How does a protein get a grip on helices and a loop where greasy side chains lie right beside charged ones? Covering the hydrocarbon can pay well, but burying a charge without a partner is costly. That was the problem posed by this site on a mitochondrial import inner membrane translocase subunit from Naegleria.

The target sequence: MSQQEQMIQRQKAVEKNLEMTFRFDMIDVCFEKCMKGYFKAVELSGSDKECLLNCAKNYTQSFDIATEILTQRYKKELTGSAAK

The binder was a nanobody, which started as: QVQLQESGGGLVAAGGSLRLSCAASGNNSIIYLMGWYRQAPGKERELVASITISGKTNYADSVKGRFTISRDNAKNTVYLAMASLKPEDTAVYYCAAVAFSLSPSSPSDYTVDAYWGQGTQVTVSS

The predicted pose of the binder on its target:
């Protein structure tokens, strides 16, 4: 296996780990928000499922929006500062 | 879909020990919660122990100090180490899981469901 192939495989492993970390954090946040009787019976009502799934969707959309805003803000600050 | 495969049940004398295992399988699933529930004859199903993917545990008061739940996230497997068993621990033990799955037709969308094993009998003789 070439050094370039090893570097590509390591980069893919890092990206997979970051994606899993994001999904893990999202699910933790959503379970805290939506589940109050969670450990009592592991059964998911329709309203529990709806809350969890809406939370996951909103979390992902909010993260994408915040990322875009911060990216554009950093681009403006780097261009405006022109320093260093 | 998540499938759960239980093992480790059986007959044991009071004061003895058993270790239950439950392996979960499923494509594109994050199995957030795994746990064990039990049901004795004539009684309702009750929580024994649960563990989240981050390692947070919850135990029924009746088993604290005697049972230990643990999880191997790489194998999606949960274990229940049961020590100092009493006849009152006799029940069918069910593995349970709550999992988030990515939709095959919409990879940015999730589904979430609870899943149960078929149960394994634990019998503690006096």
């Amino acid at each position: 296996m070439s050094q370039q192939e090893q570097m590509i495989q390591r980069q893919k492993a890092v990206e997979k780990n970051l994606e899993m970390t994001f999904r893990f954090d999202m699910i933790d946040v959503c379970f805290e928000k939506c589940m109050k009787g969670y450990f009592k019976a592991v059964e998911l009502s329709g309203s529990d499922k709806e809350c969890l799934l809406n939370c996951a969707k909103n979390y992902t959309q909010s993260f994408d929006i915040a990322t875009e805003i911060l990216t554009q803000r950093y681009k403006k600050e780097l261009t405006g500062s022109a320093a260093k | 879909q998540v499938q759960l495969q239980e093992s480790g049940g059986g007959l044991v004398a009071a004061g003895g020990s058993l270790r239950l295992s439950c392996a979960a399988s499923g494509n594109n699933s994050i199995i957030y919660l795994m746990g064990w529930y039990r049901q004795a004859p004539g009684k309702e199903r009750e929580l024994v122990a649960s563990i989240t993917i981050s390692g947070k545990t919850n135990y029924a008061d009746s088993v604290k100090g005697r049972f230990t739940i643990s999880r191997d996230n790489a194998k999606n497997t949960v274990y229940l180490a049961m020590a100092s068993l009493k006849p009152e621990d006799t029940a069918v033990y069910y593995c349970a899981a709550v999992a988030f799955s990515l939709s095959p037709s919409s990879p940015s969308d999730y589904t979430v469901d609870a899943y149960w094993g078929q149960g394994t009998q634990v019998t503690v003789s006096s």

Residues are numbered sequentially along each chain, not by an antibody scheme. All structures and effects on binding here were computed, and none was measured. Each trial was built on the current lead, initially the starting nanobody, and mutations always refer to the binder.

The first trial was Ile30Gln+Leu33Tyr, in CDR1. Ile30 had rested on target Arg23 and Ile27, and Leu33 on target Tyr38 and Phe39. The pair was predicted to leave binding about unchanged. Tyr33 met the target's Phe31 and Phe39, while Gln30 found no lasting partner. The binder's Tyr32 lost its hydrogen bond to target Asp28, and its Ser54 gained one, so gains and losses may have cancelled.

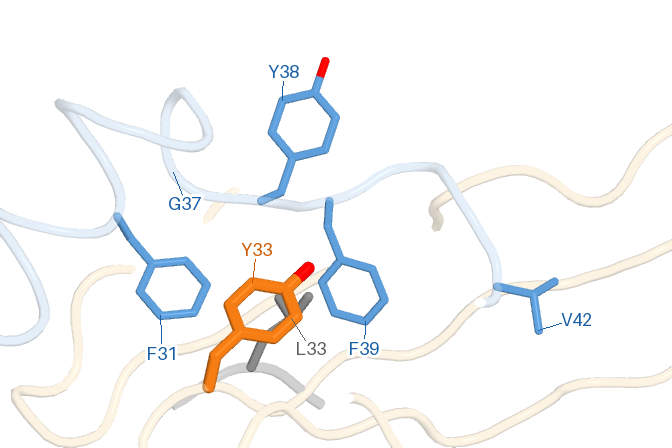
Leu33Tyr near target Phe31, Tyr38 and Phe39, with the old side chain gray, the new one orange and the target's residues blue. Each close-up shows one of several predicted models, with close polar atoms joined by dashes; the text goes by what most predictions agree on, which may be fewer bonds.

Leu102Ile changed a CDR3 residue that lay against target Arg23. The variant was predicted to bind about as well as the current lead. Ile102 touched the same arginine, suggesting that either branched shape could cover it.

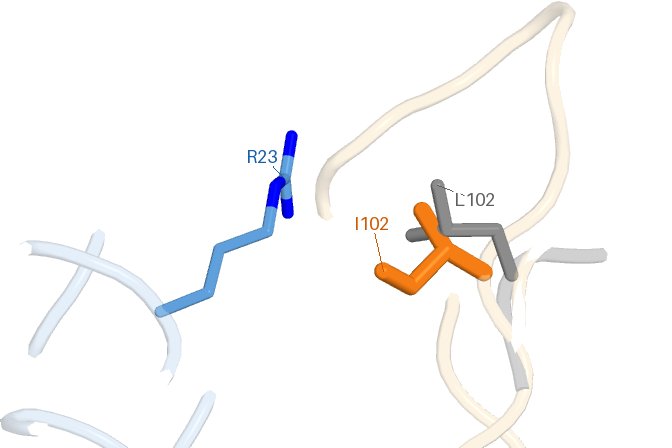
Leu102Ile beside target Arg23.

Leu33Arg replaced the leucine against target Tyr38 and Phe39. In the prediction, this made a weaker binder. No reliable bound arrangement emerged, so its contacts could not be read, but a positive charge plausibly suited this aromatic patch poorly.

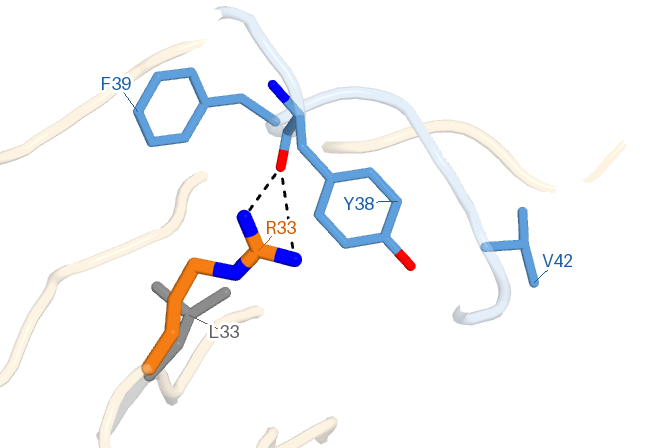
Leu33Arg with target Tyr38, Phe39 and Val42.

Ile30Leu+Leu33Lys+Val112Ala altered both CDR1 positions from the first trial, along with a CDR3 valine nestled among target Leu44, Lys49, Leu52 and Leu53. The variant was expected to be a far weaker binder. Its placement on the target was uncertain. Another charge at 33 and a smaller side chain at 112 were both suspects, though neither was isolated.

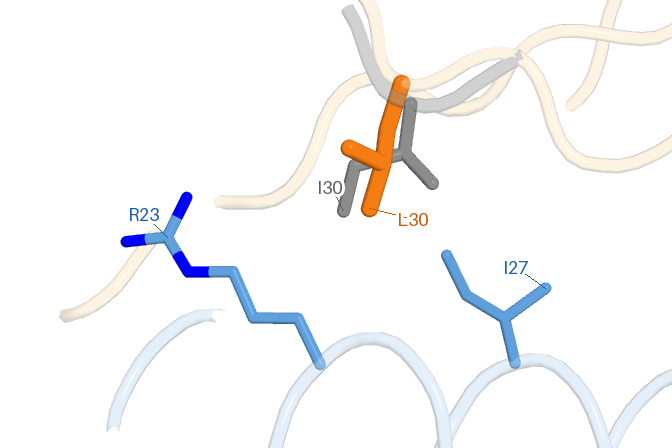
Ile30Leu near target Arg23 and Ile27, with the variant laid onto the earlier design's pose.

Val112Gln changed only that valine in the target's leucine cluster. Predicted binding strength fell sharply, and the model could not settle on a complex. Glutamine is longer and polar, and the leucines probably offered its amide nothing to make up for the water it would shed.

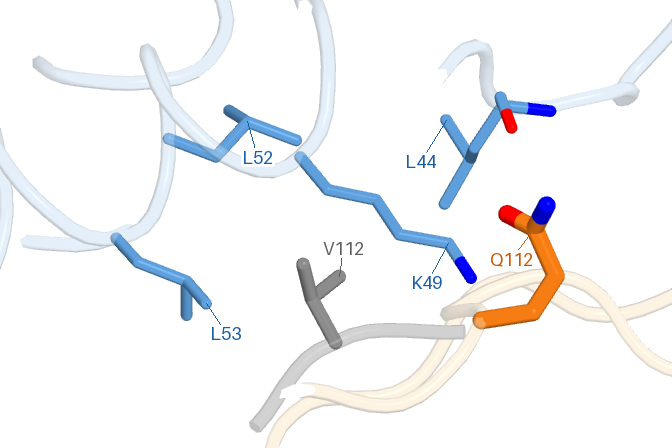
Val112Gln among target Leu44, Lys49, Leu52 and Leu53, with the variant laid onto the earlier design's pose.

Phe100Leu swapped out a CDR3 ring that sat against target Ile27, Phe31 and Leu52. The computed verdict was unfavorable, with no dependable binding geometry. Since leucine is also hydrophobic, the size or flat face of the ring probably mattered.

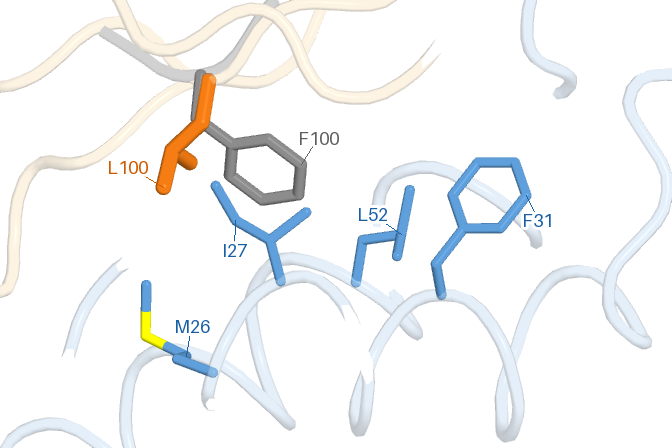
Phe100Leu with target Met26, Ile27, Phe31 and Leu52.

Thr111Trp enlarged a CDR3 residue that only grazed target Leu53. It was predicted to leave an essentially unchanged binder. Even tryptophan did no more than brush that leucine, which suggested a position facing mostly away from the target.

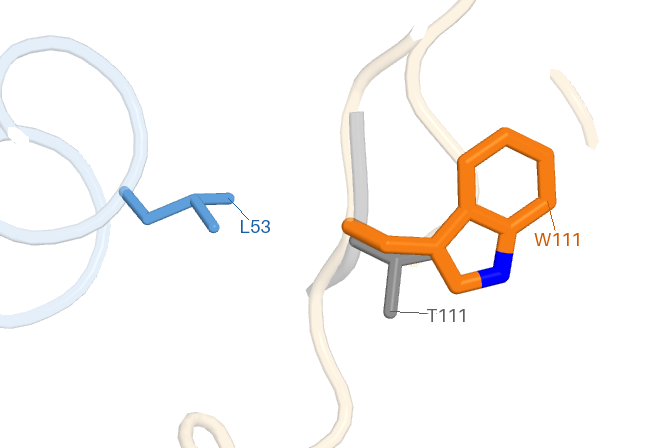
Thr111Trp near target Leu53.

Leu33Tyr+Thr111Pro paired changes at the leucine on target Tyr38 and Phe39 and the threonine skimming target Leu53. This variant was predicted to be the weaker binder, and its position on the target was unresolved. Proline restricts the backbone and may have disturbed the binder's neighboring Val112, but it was not tested alone.

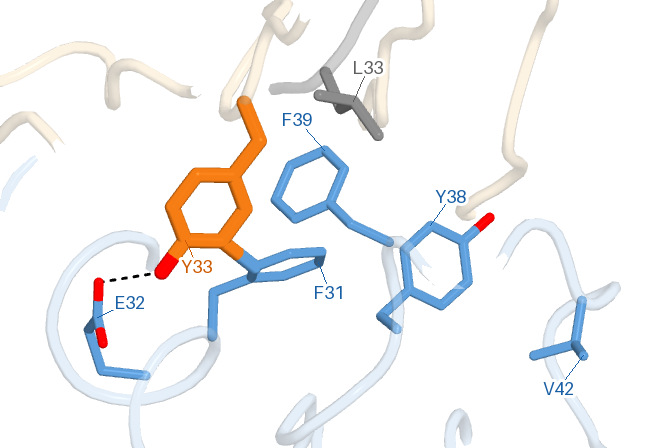
Leu33Tyr with target Phe31, Glu32, Tyr38, Phe39 and Val42.

Pro107Ser+Thr111Ser changed a CDR3 proline with no persistent target contact and the same threonine at the edge of target Leu53. The modelled result was an equivalent binder. Ser107 stayed free and Ser111 hardly reached the leucine, so little changed at the interface.

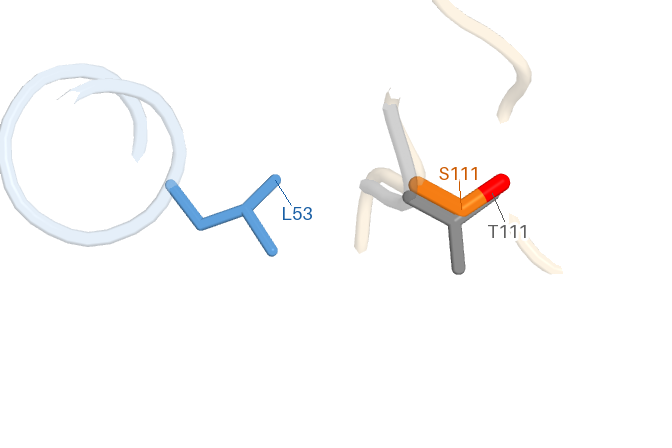
Thr111Ser near target Leu53.

Thr111Val exchanged the hydroxyl of that lightly touching threonine for a methyl group. The variant was expected to be neither stronger nor weaker. Val111 remained marginal to target Leu53. Large, small and greasy side chains had now all been tolerated here, consistent with an exposed position.

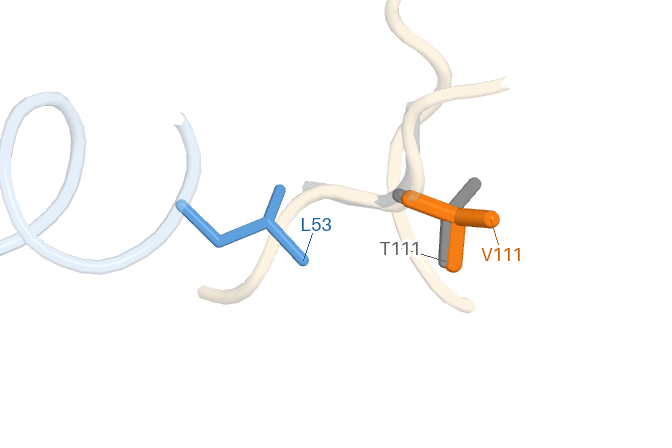
Thr111Val near target Leu53.

Ala114Met lengthened a residue at the end of CDR3 that touched target Val42 and Leu44. Predicted binding strength grew greatly, and the variant became the current lead. Met114 kept both contacts and added target Glu43, probably filling space along the loop that alanine had left empty. The binder's framework Tyr37 also gained a hydrogen bond to the backbone of target Ala41, and its Pro107 reached target Lys57.

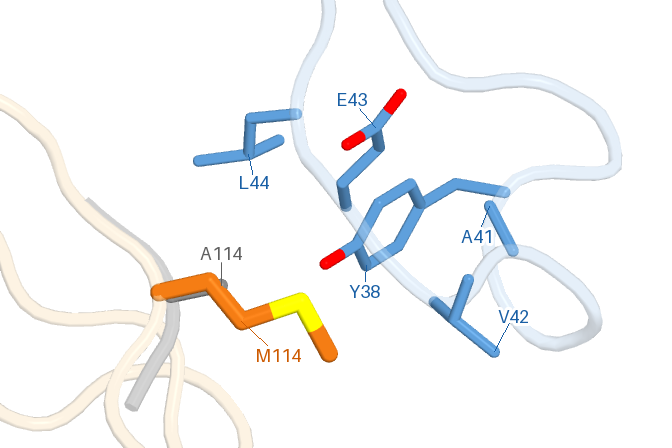
Ala114Met along target Tyr38, Ala41, Val42, Glu43 and Leu44.

Next came Ile30Phe+Tyr32Phe+Ser50Thr. In the current lead, Ile30 touched target Arg23, Phe24 and Ile27, while Ser50 in CDR2 just brushed target Phe39. Tyr32 lay against target Ile27, Asp28 and Phe31 and hydrogen-bonded to the aspartate. The computed verdict was unfavorable. Phe30 lost target Phe24, Thr50 stayed peripheral, and Phe32 traded target Asp28 for Leu52. The missing hydrogen bond was a plausible cause, though this trial could not separate the mutations.

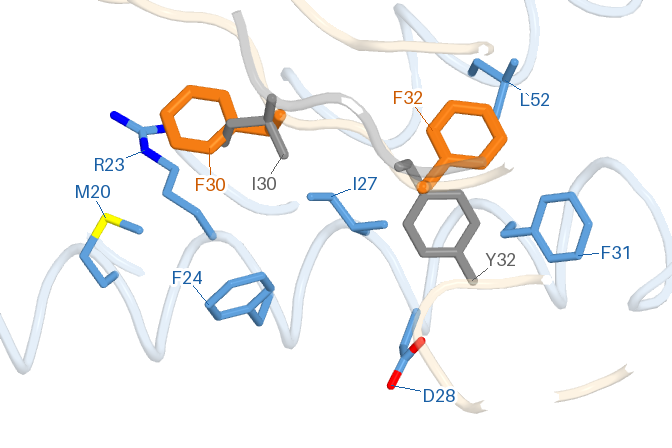
Tyr32Phe and Ile30Phe near target Arg23, Phe24, Ile27, Asp28, Phe31 and Leu52.

Leu102Met replaced a leucine that by now spanned target Arg23, Met26 and Ile27. It was predicted to leave a poorer binder. Met102 held only the arginine, and the binder's Tyr110 lost a hydrogen bond to target Thr60. A flexible, unbranched chain may have covered this stretch of helix less steadily.

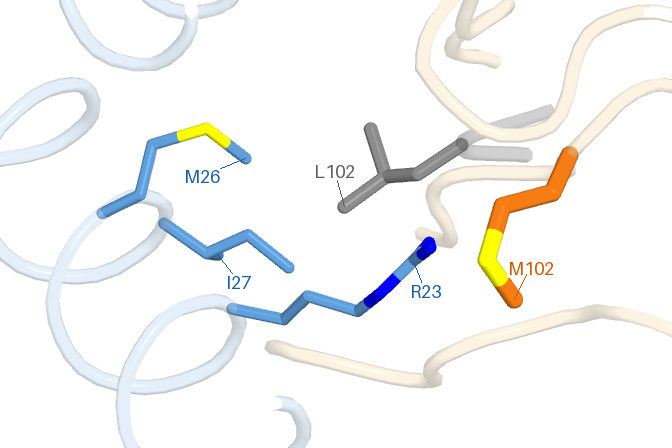
Leu102Met with target Arg23, Met26 and Ile27.

Val98Ile+Pro107Leu+Tyr110Phe reworked CDR3. Val98 had touched target Tyr38, and Pro107 target Lys57 and Thr60, while Tyr110 sat on target Ala56 and hydrogen-bonded to Thr60. The variant was predicted to be the stronger binder and took over as the current lead, with Met114 retained. Ile98 now met target Phe31, Phe39 and Leu44. Leu107 moved over to target Glu19, Phe22 and Arg23, and Phe110 settled among target Met26, Leu52, Leu53 and Ala56. Broader hydrophobic coverage was the likely reason, but no single mutation could take the credit.

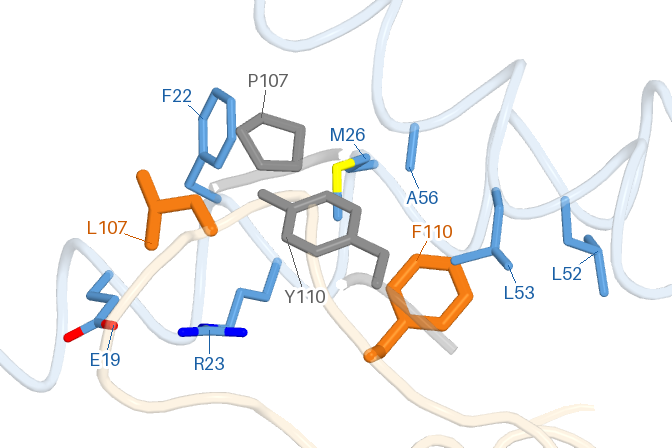
Tyr110Phe and Pro107Leu with target Glu19, Phe22, Arg23, Met26, Leu52, Leu53 and Ala56.

Tyr32Phe, this time alone, removed the hydroxyl that bonded to target Asp28 from the ring lying on target Ile27 and Phe31. In the prediction, this was a far weaker binder. Phe32 again left the aspartate and touched target Leu52. The binder's Ser54 picked up a hydrogen bond to that aspartate, as in the first trial, yet here the exchange was not harmless. The hydroxyl may have helped position the ring as well as satisfying the charge.

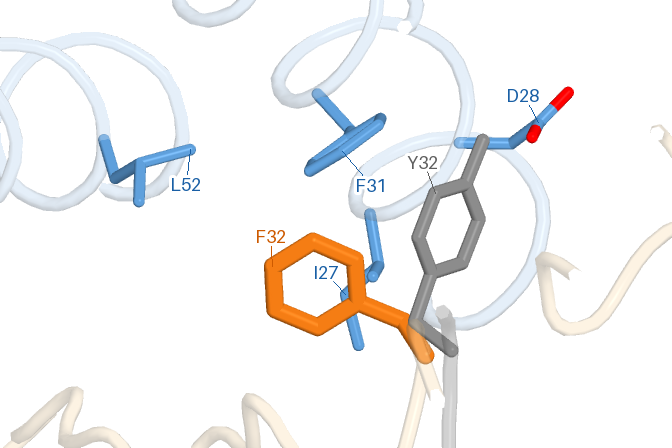
Tyr32Phe with target Ile27, Asp28, Phe31 and Leu52.

Ile98Arg+Leu102Phe+Ser108Thr changed CDR3 again. Ile98 lay against target Phe31, Phe39 and Leu44, Leu102 now against target Met20 and Arg23, and Ser108 against target Ala56. The variant was expected to bind far more weakly. Arg98 hydrogen-bonded to the backbone of target Ala41 and Val42 and kept Leu44, but abandoned both phenylalanines. Phe102 covered target Arg23, Met26 and Ile27, and Thr108 shifted to target Thr60. Putting a charge into a hydrophobic hollow seemed the likeliest fault, although it was not isolated.

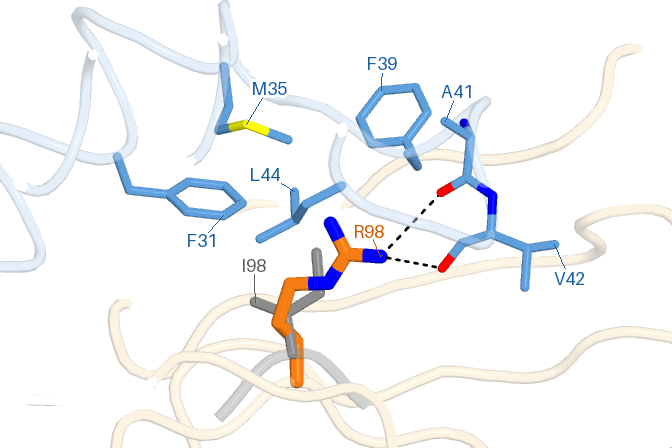
Ile98Arg among target Phe31, Met35, Phe39, Ala41, Val42 and Leu44.

Leu33Tyr+Leu102Phe put rings in place of a leucine that now only skimmed target Phe31 and Phe39 and another that touched target Met20 and Arg23. Predicted binding strength grew, and both mutations were kept. Tyr33 lay against both phenylalanines and hydrogen-bonded to the backbone of target Phe39, while Phe102 spanned target Arg23, Met26 and Ile27. In CDR2, the binder's Ser54 and Lys56 gained hydrogen bonds to target Asp28 and the backbone of Gly37, respectively. The rings probably fitted these surfaces more fully. Both had appeared in variants that brought no gain, however, so any benefit may have depended on the surrounding residues.

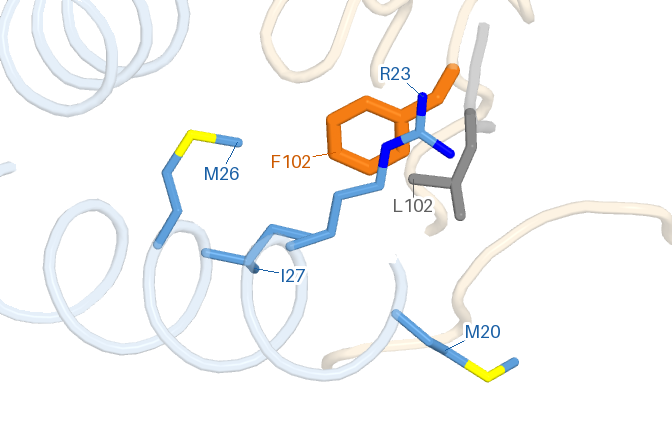
Leu102Phe with target Met20, Arg23, Met26 and Ile27.

That variant was the best design overall, with a confidently modelled interface and predicted binding far better than the start. It carried Leu33Tyr+Val98Ile+Leu102Phe+Pro107Leu+Tyr110Phe+Ala114Met.

The final sequence: QVQLQESGGGLVAAGGSLRLSCAASGNNSIIYYMGWYRQAPGKERELVASITISGKTNYADSVKGRFTISRDNAKNTVYLAMASLKPEDTAVYYCAAIAFSFSPSSLSDFTVDMYWGQGTQVTVSS

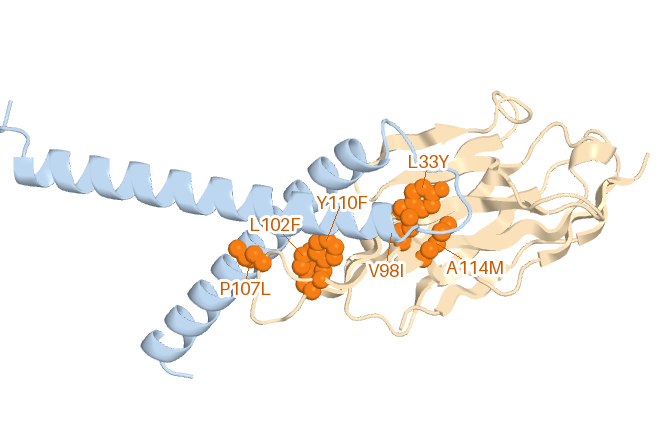
The whole final complex, with the target pale blue, the binder pale orange and the side chains that differ from the start as orange spheres.

The predictions favored broad hydrophobic coverage of this target, held in place by a few polar contacts. Single mutations gave the clearest evidence: methionine at binder position 114 along the target's Val42 to Leu44 loop, valine at 112 in its leucine cluster, phenylalanine at 100 over its Ile27 and Leu52, and tyrosine at 32 bonded to its Asp28. The binder's Ile98, Leu107 and Phe110 were favored as a group, and its Tyr33 and Phe102 as a pair. The binder's Asp113 formed a salt bridge with target Lys49 in both the starting and final designs, though its value went untested.

The predictions argued against a positive charge at binder position 33, glutamine at 112, leucine at 100, methionine at 102 and loss of the hydroxyl at 32. Arginine at 98 and proline at 111 were suspect, but were seen only alongside other mutations. Otherwise, position 111 made little difference, and added bulk was favored only where it could reach the target's surface.